The starting design is a 76-residue helical minibinder that lays its first helix along a largely hydrophobic surface of its target, the ELMO domain of Dictyostelium discoideum ELMO domain-containing protein C.

Target: DHEEYLKHLWSLLYPEQEFQKKSPLWKKFGFQSDDPTRDFRGMGIMGLLNLIHLVQHHNDWVQEILAQDRDYPFAVAGINISNLIFEVFQISEDSLQQPWYSSFWSSSYMAMLCSMSRHNDHAFEELYFLIFNLLDHLWIQMNATYMMFPLVIKKLKSQLNEIS

Starting design: MPLTEEEIKERIKILMEAFKGLQIAAFSKDPEEREKGKKQAKKFMKKAFRDFDDFPEGEEDEFEDEIDKFLDSLDN

Co-folded model of the target and the binder:
Amino acid sequence: DHEEYLKHLWSLLYPEQEFQKKSPLWKKFGFQSDDPTRDFRGMGIMGLLNLIHLVQHHNDWVQEILAQDRDYPFAVAGINISNLIFEVFQISEDSLQQPWYSSFWSSSYMAMLCSMSRHNDHAFEELYFLIFNLLDHLWIQMNATYMMFPLVIKKLKSQLNEIS
Amino acid sequence: MPLTEEEIKERIKILMEAFKGLQIAAFSKDPEEREKGKKQAKKFMKKAFRDFDDFPEGEEDEFEDEIDKFLDSLDN
């Protein structure tokens, strides 16, 4: 199942190239290594889905960030943001395996669509995008380097807690 | 035009409050808490619709009707 979603993500990122399960291009996109499956432990499938939606709906922004060659690993940052959102809504790894979670997400998705129907909107994906945008702002503001990644994530979490 | 950090935070807040309302409305075991959740969700969905888009006058009523229909469907 992860392979089908990885093929989709690859087609959005590298439409002129044949899909590769392992590639330096996965690491260039910001996974930890050439093998992106190593990043999907725990809540990883939902993290992958959020990355797919981000690239699909905000491709221009994604390409702009990737072209600026930030020091942070883009895909890993996205997975961390998914985990933060799941913490905010008290969604556990065990909950992701339950049938009601799928129903919850469908229900929340429909409500978001109604809220943003004008833009054929995926409002949860917009929240994800906004939080990713905030992460990038914090990265620049803190003059961060790769070794500071955990500190920037901690700051992001603190700001999300203050916002809510 | 790129959003400022403060504009990003405000939009995050609006969406987070809407989703928290929806979560309560959908999953709370207390009917009174579910109604509070619906009111919260509606309030912040309307705010998102108004603040995130160029919103022509008059369309808010149609959007509000769509929100009400959705929230009523949670009572099944």

The binder's Ile8, Ile12, Leu15, Met16 and Phe19 meet a patch that includes the target's Phe89, Leu127, Leu130, Leu134 and Ile163, while a binder loop reaches the target's Arg118 and His119. Throughout, residues numbered up to 76 are the binder's and higher numbers are the target's. All structures and binding effects here are computed, not measured. Each trial alters the parent sequence, meaning the best design so far.

Is binding preserved, improved, or reduced after changing aspartate 53 to lysine, proline 56 to glycine and glutamate 59 to aspartate? Slightly improved, by prediction, and this becomes the parent sequence. The loop gives up its hydrogen bond to His119 and salt bridge to Arg118, and the binder shifts. These losses do not explain the gain.

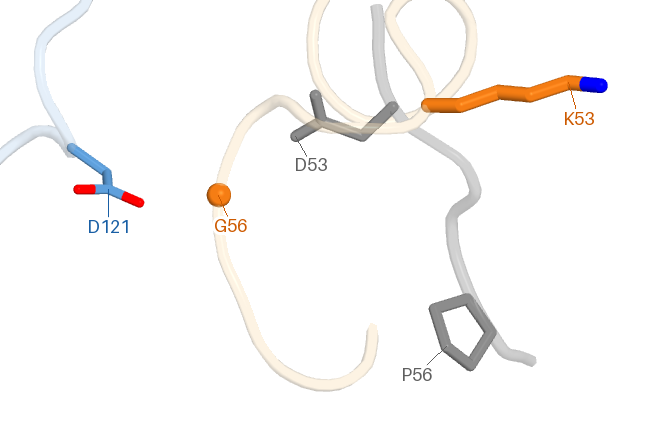
Aspartate 53 to lysine and proline 56 to glycine near target Asp121, with old side chains gray, new ones orange and target residues blue. In every panel, a dashed line is a polar contact in that particular model; the discussion ignores those that don't recur across predictions.

Would you expect lysine 9 to threonine and leucine 22 to serine to loosen the binder's hold? Yes, the modelled hold loosens. Position 9 loses Leu134, position 22 loses Met112, and the binder moves. The shorter, polar side chains may cover these hydrophobic residues less well.

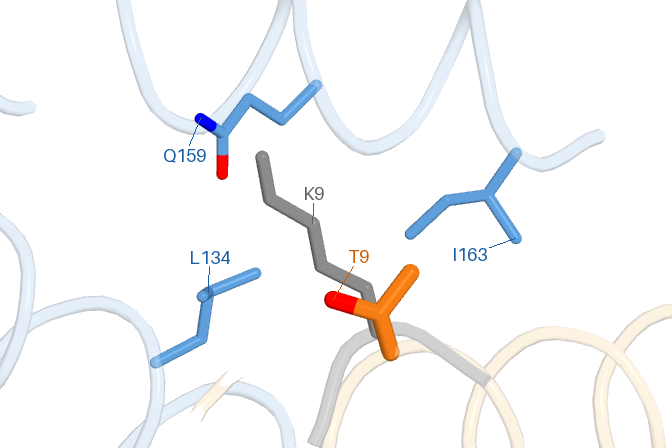
Lysine 9 to threonine, with target Leu134, Gln159 and Ile163.

Does glutamate 66 to asparagine improve binding, or is it a liability? It improves predicted binding and is kept. On the third helix, Glu66 has no lasting partner on the target, and Asn66 only grazes His119 and Asn120. Removing a negative charge may help, but the contacts reveal little.

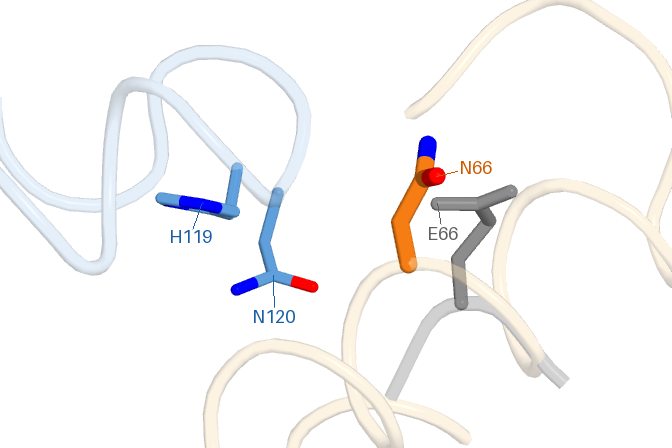
Glutamate 66 to asparagine, with target His119 and Asn120.

Could arginine 11 to lysine, methionine 16 to leucine, phenylalanine 19 to isoleucine and lysine 29 to serine weaken the interaction? Unlikely; it is predicted to stay similar, so the parent sequence stands. Ile19 loses Leu113, Ala123 and Phe124, while Leu16 adds Leu127, perhaps compensating. Position 11 still meets Leu130, and position 29 stays off the interface.

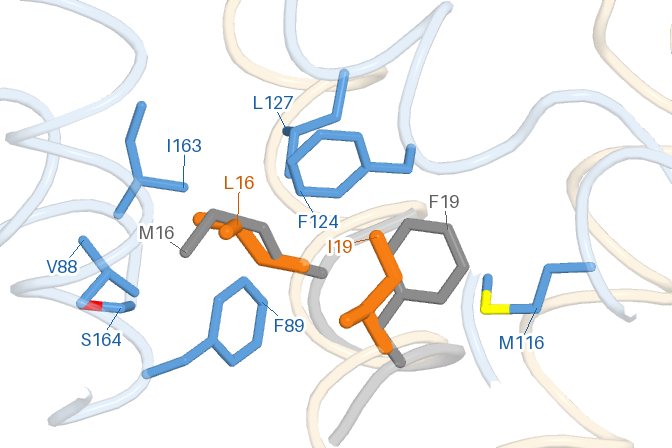
Phenylalanine 19 to isoleucine and methionine 16 to leucine, with target Phe89, Phe124 and Leu127.

True or false: a variant with lysine 9 to threonine, phenylalanine 19 to histidine and glutamine 23 to methionine would outperform the parent sequence. False, it is predicted to underperform badly. The binder repositions: His19 keeps Phe89 but leaves Phe124 and Leu127, Met23 moves to Trp100 and Tyr101, and Thr9 loses Leu134. Polar histidine may suit the hydrophobic patch poorly, though its effect is not isolated.

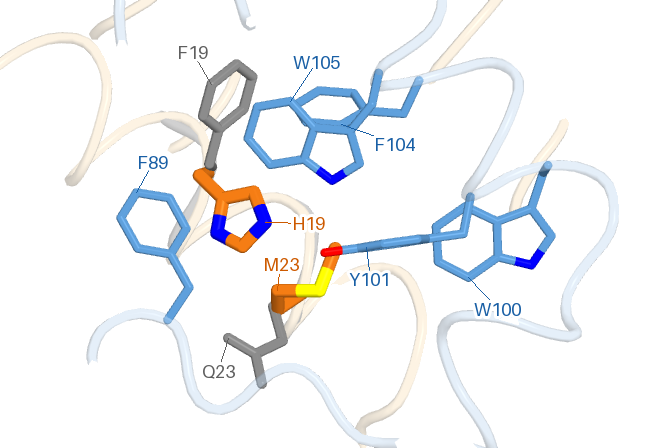
Phenylalanine 19 to histidine and glutamine 23 to methionine, with target Phe89, Trp100 and Tyr101.

If the binder carried lysine 20 to phenylalanine and phenylalanine 70 to tyrosine, would binding get stronger? No, computed binding stays about the same, and neither is kept. Phe20 gains Val88 and Phe89, and Tyr70 hydrogen-bonds to the Tyr109 backbone. The binder's Leu22, however, loses Met112 and Met116, possibly offsetting this.

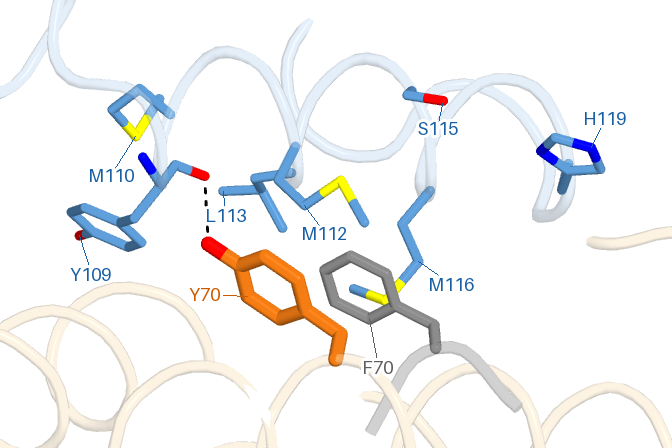
Phenylalanine 70 to tyrosine, with target Tyr109, Met112 and Met116.

Is binding preserved, improved, or reduced following leucine 15 to asparagine, alanine 26 to isoleucine and phenylalanine 70 to threonine? Greatly reduced, in the model. As the binder shifts, Asn15 loses Glu126, Ile26 meets Phe104, and Thr70 trades Ser115 and Met116 for Met112. Putting polar groups in place of hydrophobic interface residues is a plausible cause.

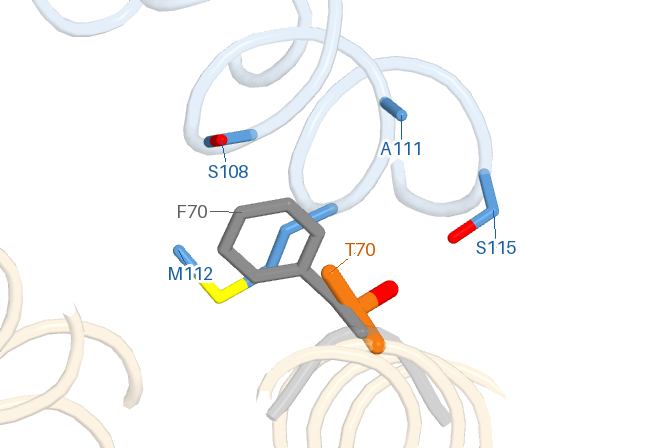
Phenylalanine 70 to threonine, with target Met112 and Ser115.

Would you expect glutamate 6 to lysine, methionine 16 to phenylalanine and asparagine 66 to glutamate to loosen the hold? No, the predicted hold is essentially unchanged, and the parent sequence stays. Phe16 adds Val88, Leu127, Leu160 and Ile163, while position 6 remains off the interface. Undoing the helpful substitution at 66 may cancel a benefit from the ring.

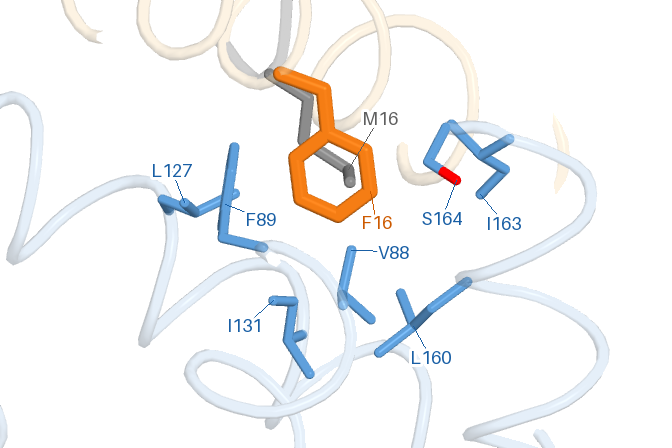
Methionine 16 to phenylalanine, with target Val88, Leu127 and Leu160.

Does glycine 56 to arginine with phenylalanine 70 to valine improve binding, or is it a liability? The prediction is that it is probably a liability. Arg56 finds no stable partner, and Val70 exchanges Ser115 and Met116 for Met112 as the binder moves. The resemblance to threonine suggests that position 70 needs bulk.

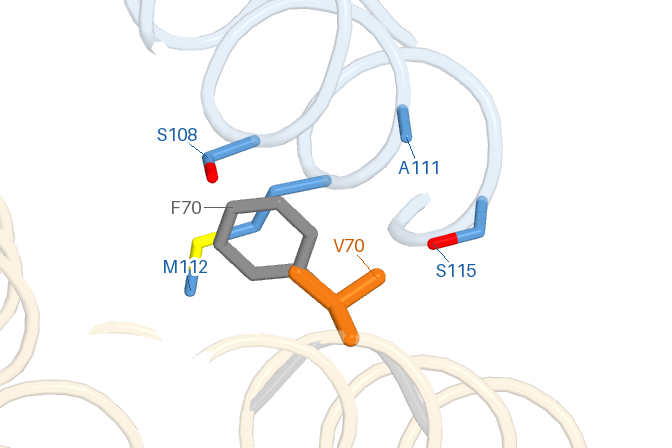
Phenylalanine 70 to valine, with target Met112 and Ser115.

Could methionine 45 to phenylalanine, phenylalanine 49 to arginine, isoleucine 67 to leucine and phenylalanine 70 to tyrosine weaken the interaction? Unlikely; they are predicted to strengthen it slightly, and all carry forward. On the second helix, previously unengaged position 49 forms a salt bridge with Asp121. Positions 45 and 67 lose Asn120, and Tyr70 swaps Met116 for His119. The charge pairing may help, but no substitution can be credited alone.

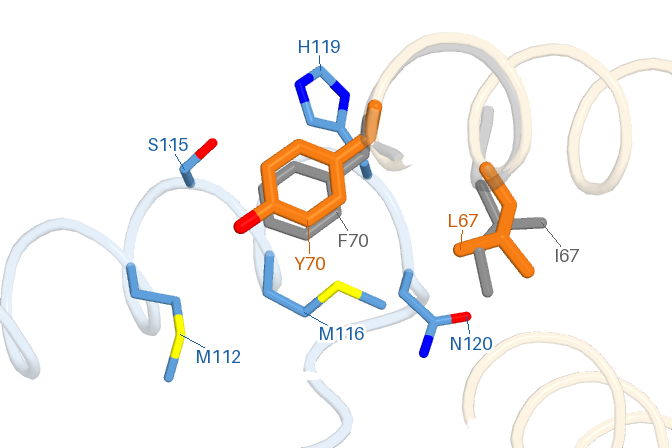
Phenylalanine 70 to tyrosine and isoleucine 67 to leucine, with target Ser115, His119 and Asn120.

True or false: the leucine 67 to methionine variant would outperform the parent sequence. False, the two tie in predicted binding, so leucine stays. Methionine reaches Met116 and Asn120, which leucine does not, yet the added contact brings no evident benefit.

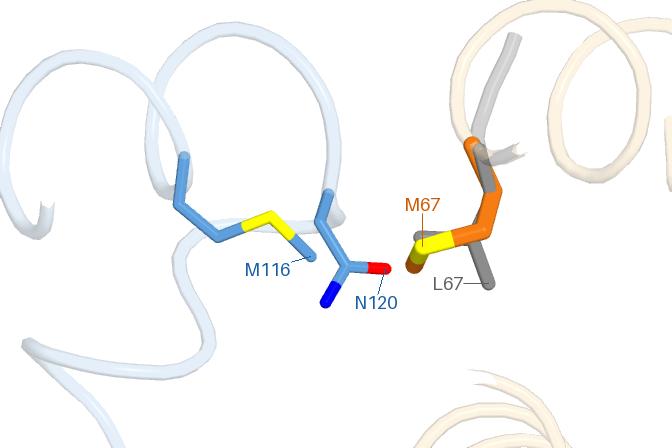
Leucine 67 to methionine, with target Met116 and Asn120.

If the binder carried glutamate 17 to lysine and lysine 53 to asparagine, would binding get stronger? No, it is expected to stay about the same, and neither is retained. Position 17 remains off the interface. Asn53 gains Glu126 and a hydrogen bond to the Asp121 backbone, which may merely replace a bond to water.

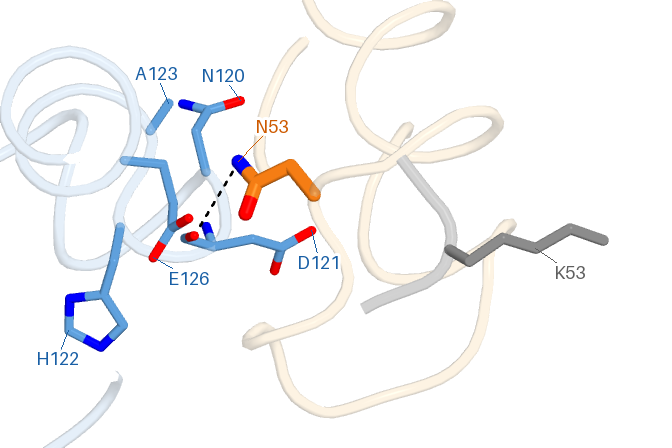
Lysine 53 to asparagine, with target Asp121 and Glu126.

Is binding preserved, improved, or reduced following methionine 16 to phenylalanine and lysine 20 to phenylalanine? Slightly improved, as computed, and both join the parent sequence. Phe16 extends beyond Leu127 and Ser164 to Val88, Phe89, Ile131, Leu160 and Ile163. Phe20 rests against Val88, Phe89 and Ser164, a surface lysine only brushes. One helical turn apart, the rings probably cover this patch more fully.

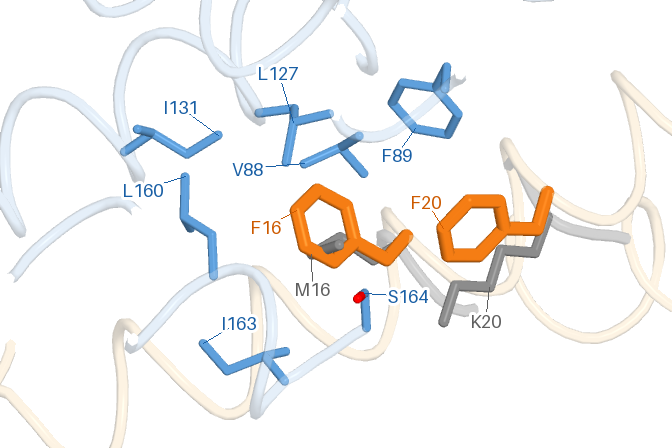
Methionine 16 and lysine 20 to phenylalanine, with target Val88, Phe89 and Ser164.

Would you expect glutamate 5 to glutamine, isoleucine 12 to aspartate, phenylalanine 19 to valine and glutamate 57 to histidine to loosen the hold? Yes, the predicted hold loosens drastically. The binder can no longer be placed reliably, so its new contacts are unknown. Likely causes are a charge where Ile12 sits among Leu130, Ile131 and Leu134, and the loss of the ring at 19.

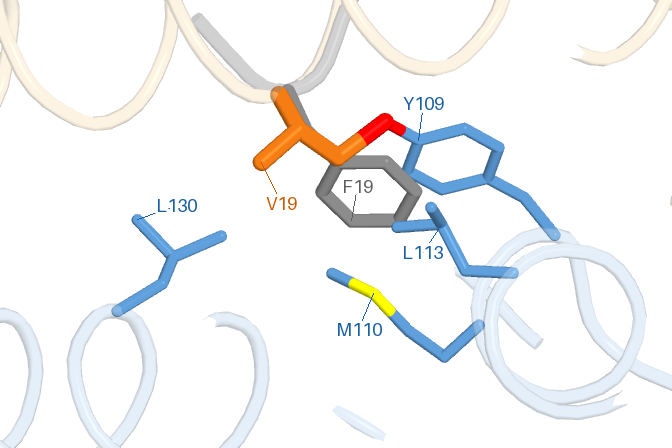
Phenylalanine 19 to valine, with target Tyr109, Met110, Leu113 and Leu130.

Do arginine 11 to lysine, phenylalanine 16 to leucine, glutamate 57 to proline and tyrosine 70 to phenylalanine improve binding, or are they a liability? Together they are a predicted liability. Leu16 retains only Leu127 and Ser164, Lys11 keeps Leu130, Pro57 skims Asn120, and Phe70 adds Ala111. Thinner packing or a stiffer loop could contribute, but the effects cannot be separated.

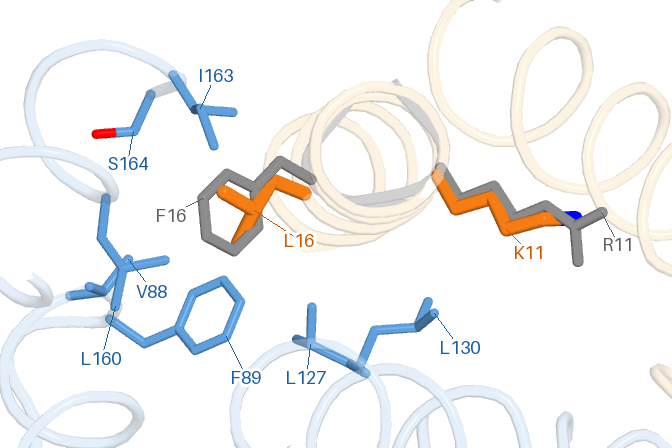
Phenylalanine 16 to leucine and arginine 11 to lysine, with target Leu127, Leu130 and Ser164.

Could leucine 3 to threonine weaken the interaction? Unlikely; modelled binding stays similar, and leucine remains. The backbone hydrogen bond from position 3 to His137 disappears, while the binder's Glu5 and Lys9 gain hydrogen bonds to Gln159, perhaps an even exchange.

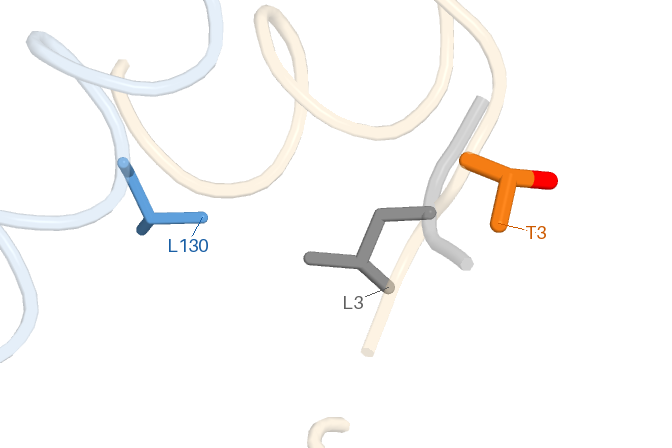
Leucine 3 to threonine, with target Leu130.

True or false: the phenylalanine 19 to leucine variant would outperform the parent sequence. False, it is predicted to underperform. Leucine keeps Phe89, Ala123, Phe124 and Leu127 and adds Met116, so its partners do not explain the drop. Packing may loosen nearby, since the binder's Phe16 loses Ile131, Leu22 loses Met112 and Phe45 loses Met116.

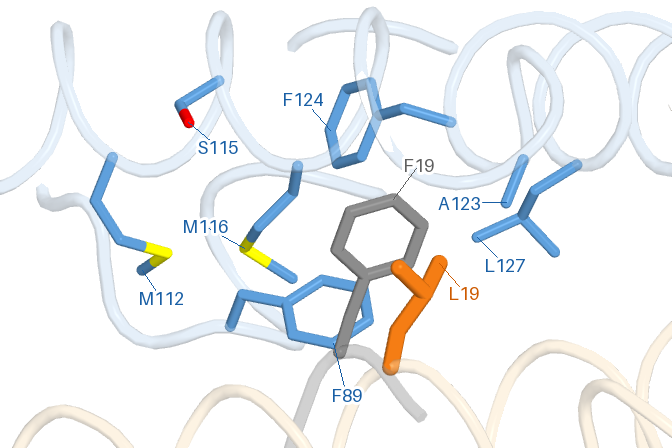
Phenylalanine 19 to leucine, with target Phe89, Phe124 and Leu127.

If the binder carried phenylalanine 27 to proline and glutamate 57 to serine, would binding get stronger? No, predicted binding weakens instead. Position 27 moves from Ser108 to Phe104, and Ser57 lightly meets Asn120. Proline lacks a backbone amide hydrogen and may distort the end of the first helix, though serine could also contribute.

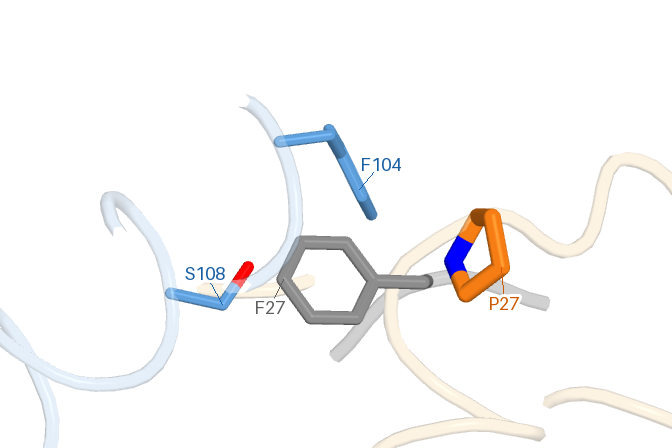
Phenylalanine 27 to proline, with target Phe104 and Ser108.

Is binding preserved, improved, or reduced following phenylalanine 16 to leucine alone? Preserved, by prediction, and the parent sequence stands. Leucine keeps only Leu127, so the ring's wider reach seems dispensable with Phe20 present. This substitution by itself therefore does not account for the decline when positions 11, 57 and 70 change with it.

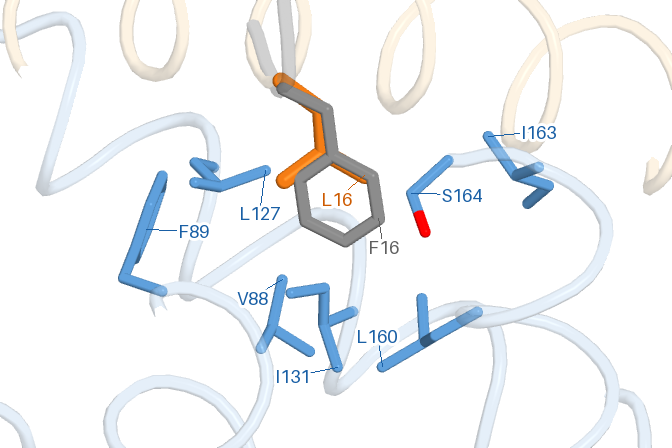
Phenylalanine 16 to leucine, with target Phe89, Leu127 and Ile131.

The best design comes from the trial pairing phenylalanines at 16 and 20, and is predicted to bind far better than the starting design. Its substitutions give it Phe16, Phe20, Phe45, Arg49, Lys53, Gly56, Asp59, Asn66, Leu67 and Tyr70.

Best design: MPLTEEEIKERIKILFEAFFGLQIAAFSKDPEEREKGKKQAKKFFKKARRDFKDFGEGDEDEFEDNLDKYLDSLDN

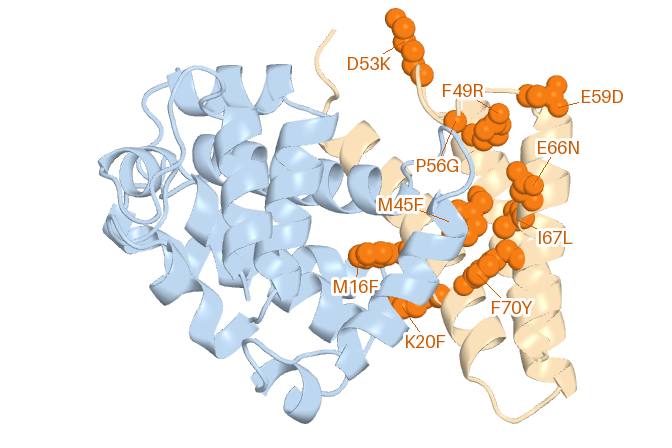
The whole complex, with the target pale blue, the binder pale orange and side chains that differ from the start as orange spheres.

Against this target, the predictions favor a continuous hydrophobic face on the binder's first helix: Ile12 against Leu130, Ile131 and Leu134, Leu15 against Leu127, and Phe19 against Phe89 and Phe124. Phenylalanine beats leucine at 19, although isoleucine is tolerated in one combination. Paired rings at 16 and 20 help slightly near Val88 and Phe89, with leucine also acceptable at 16. Beside this face, the predictions favor asparagine over glutamate at 66 and, on evidence from combined substitutions only, an aromatic residue at 70 and arginine at 49 facing Asp121. They disfavor combinations that put charged or polar residues at 12, 15, 19 or 22, small side chains at 9 or 70, or proline at 27.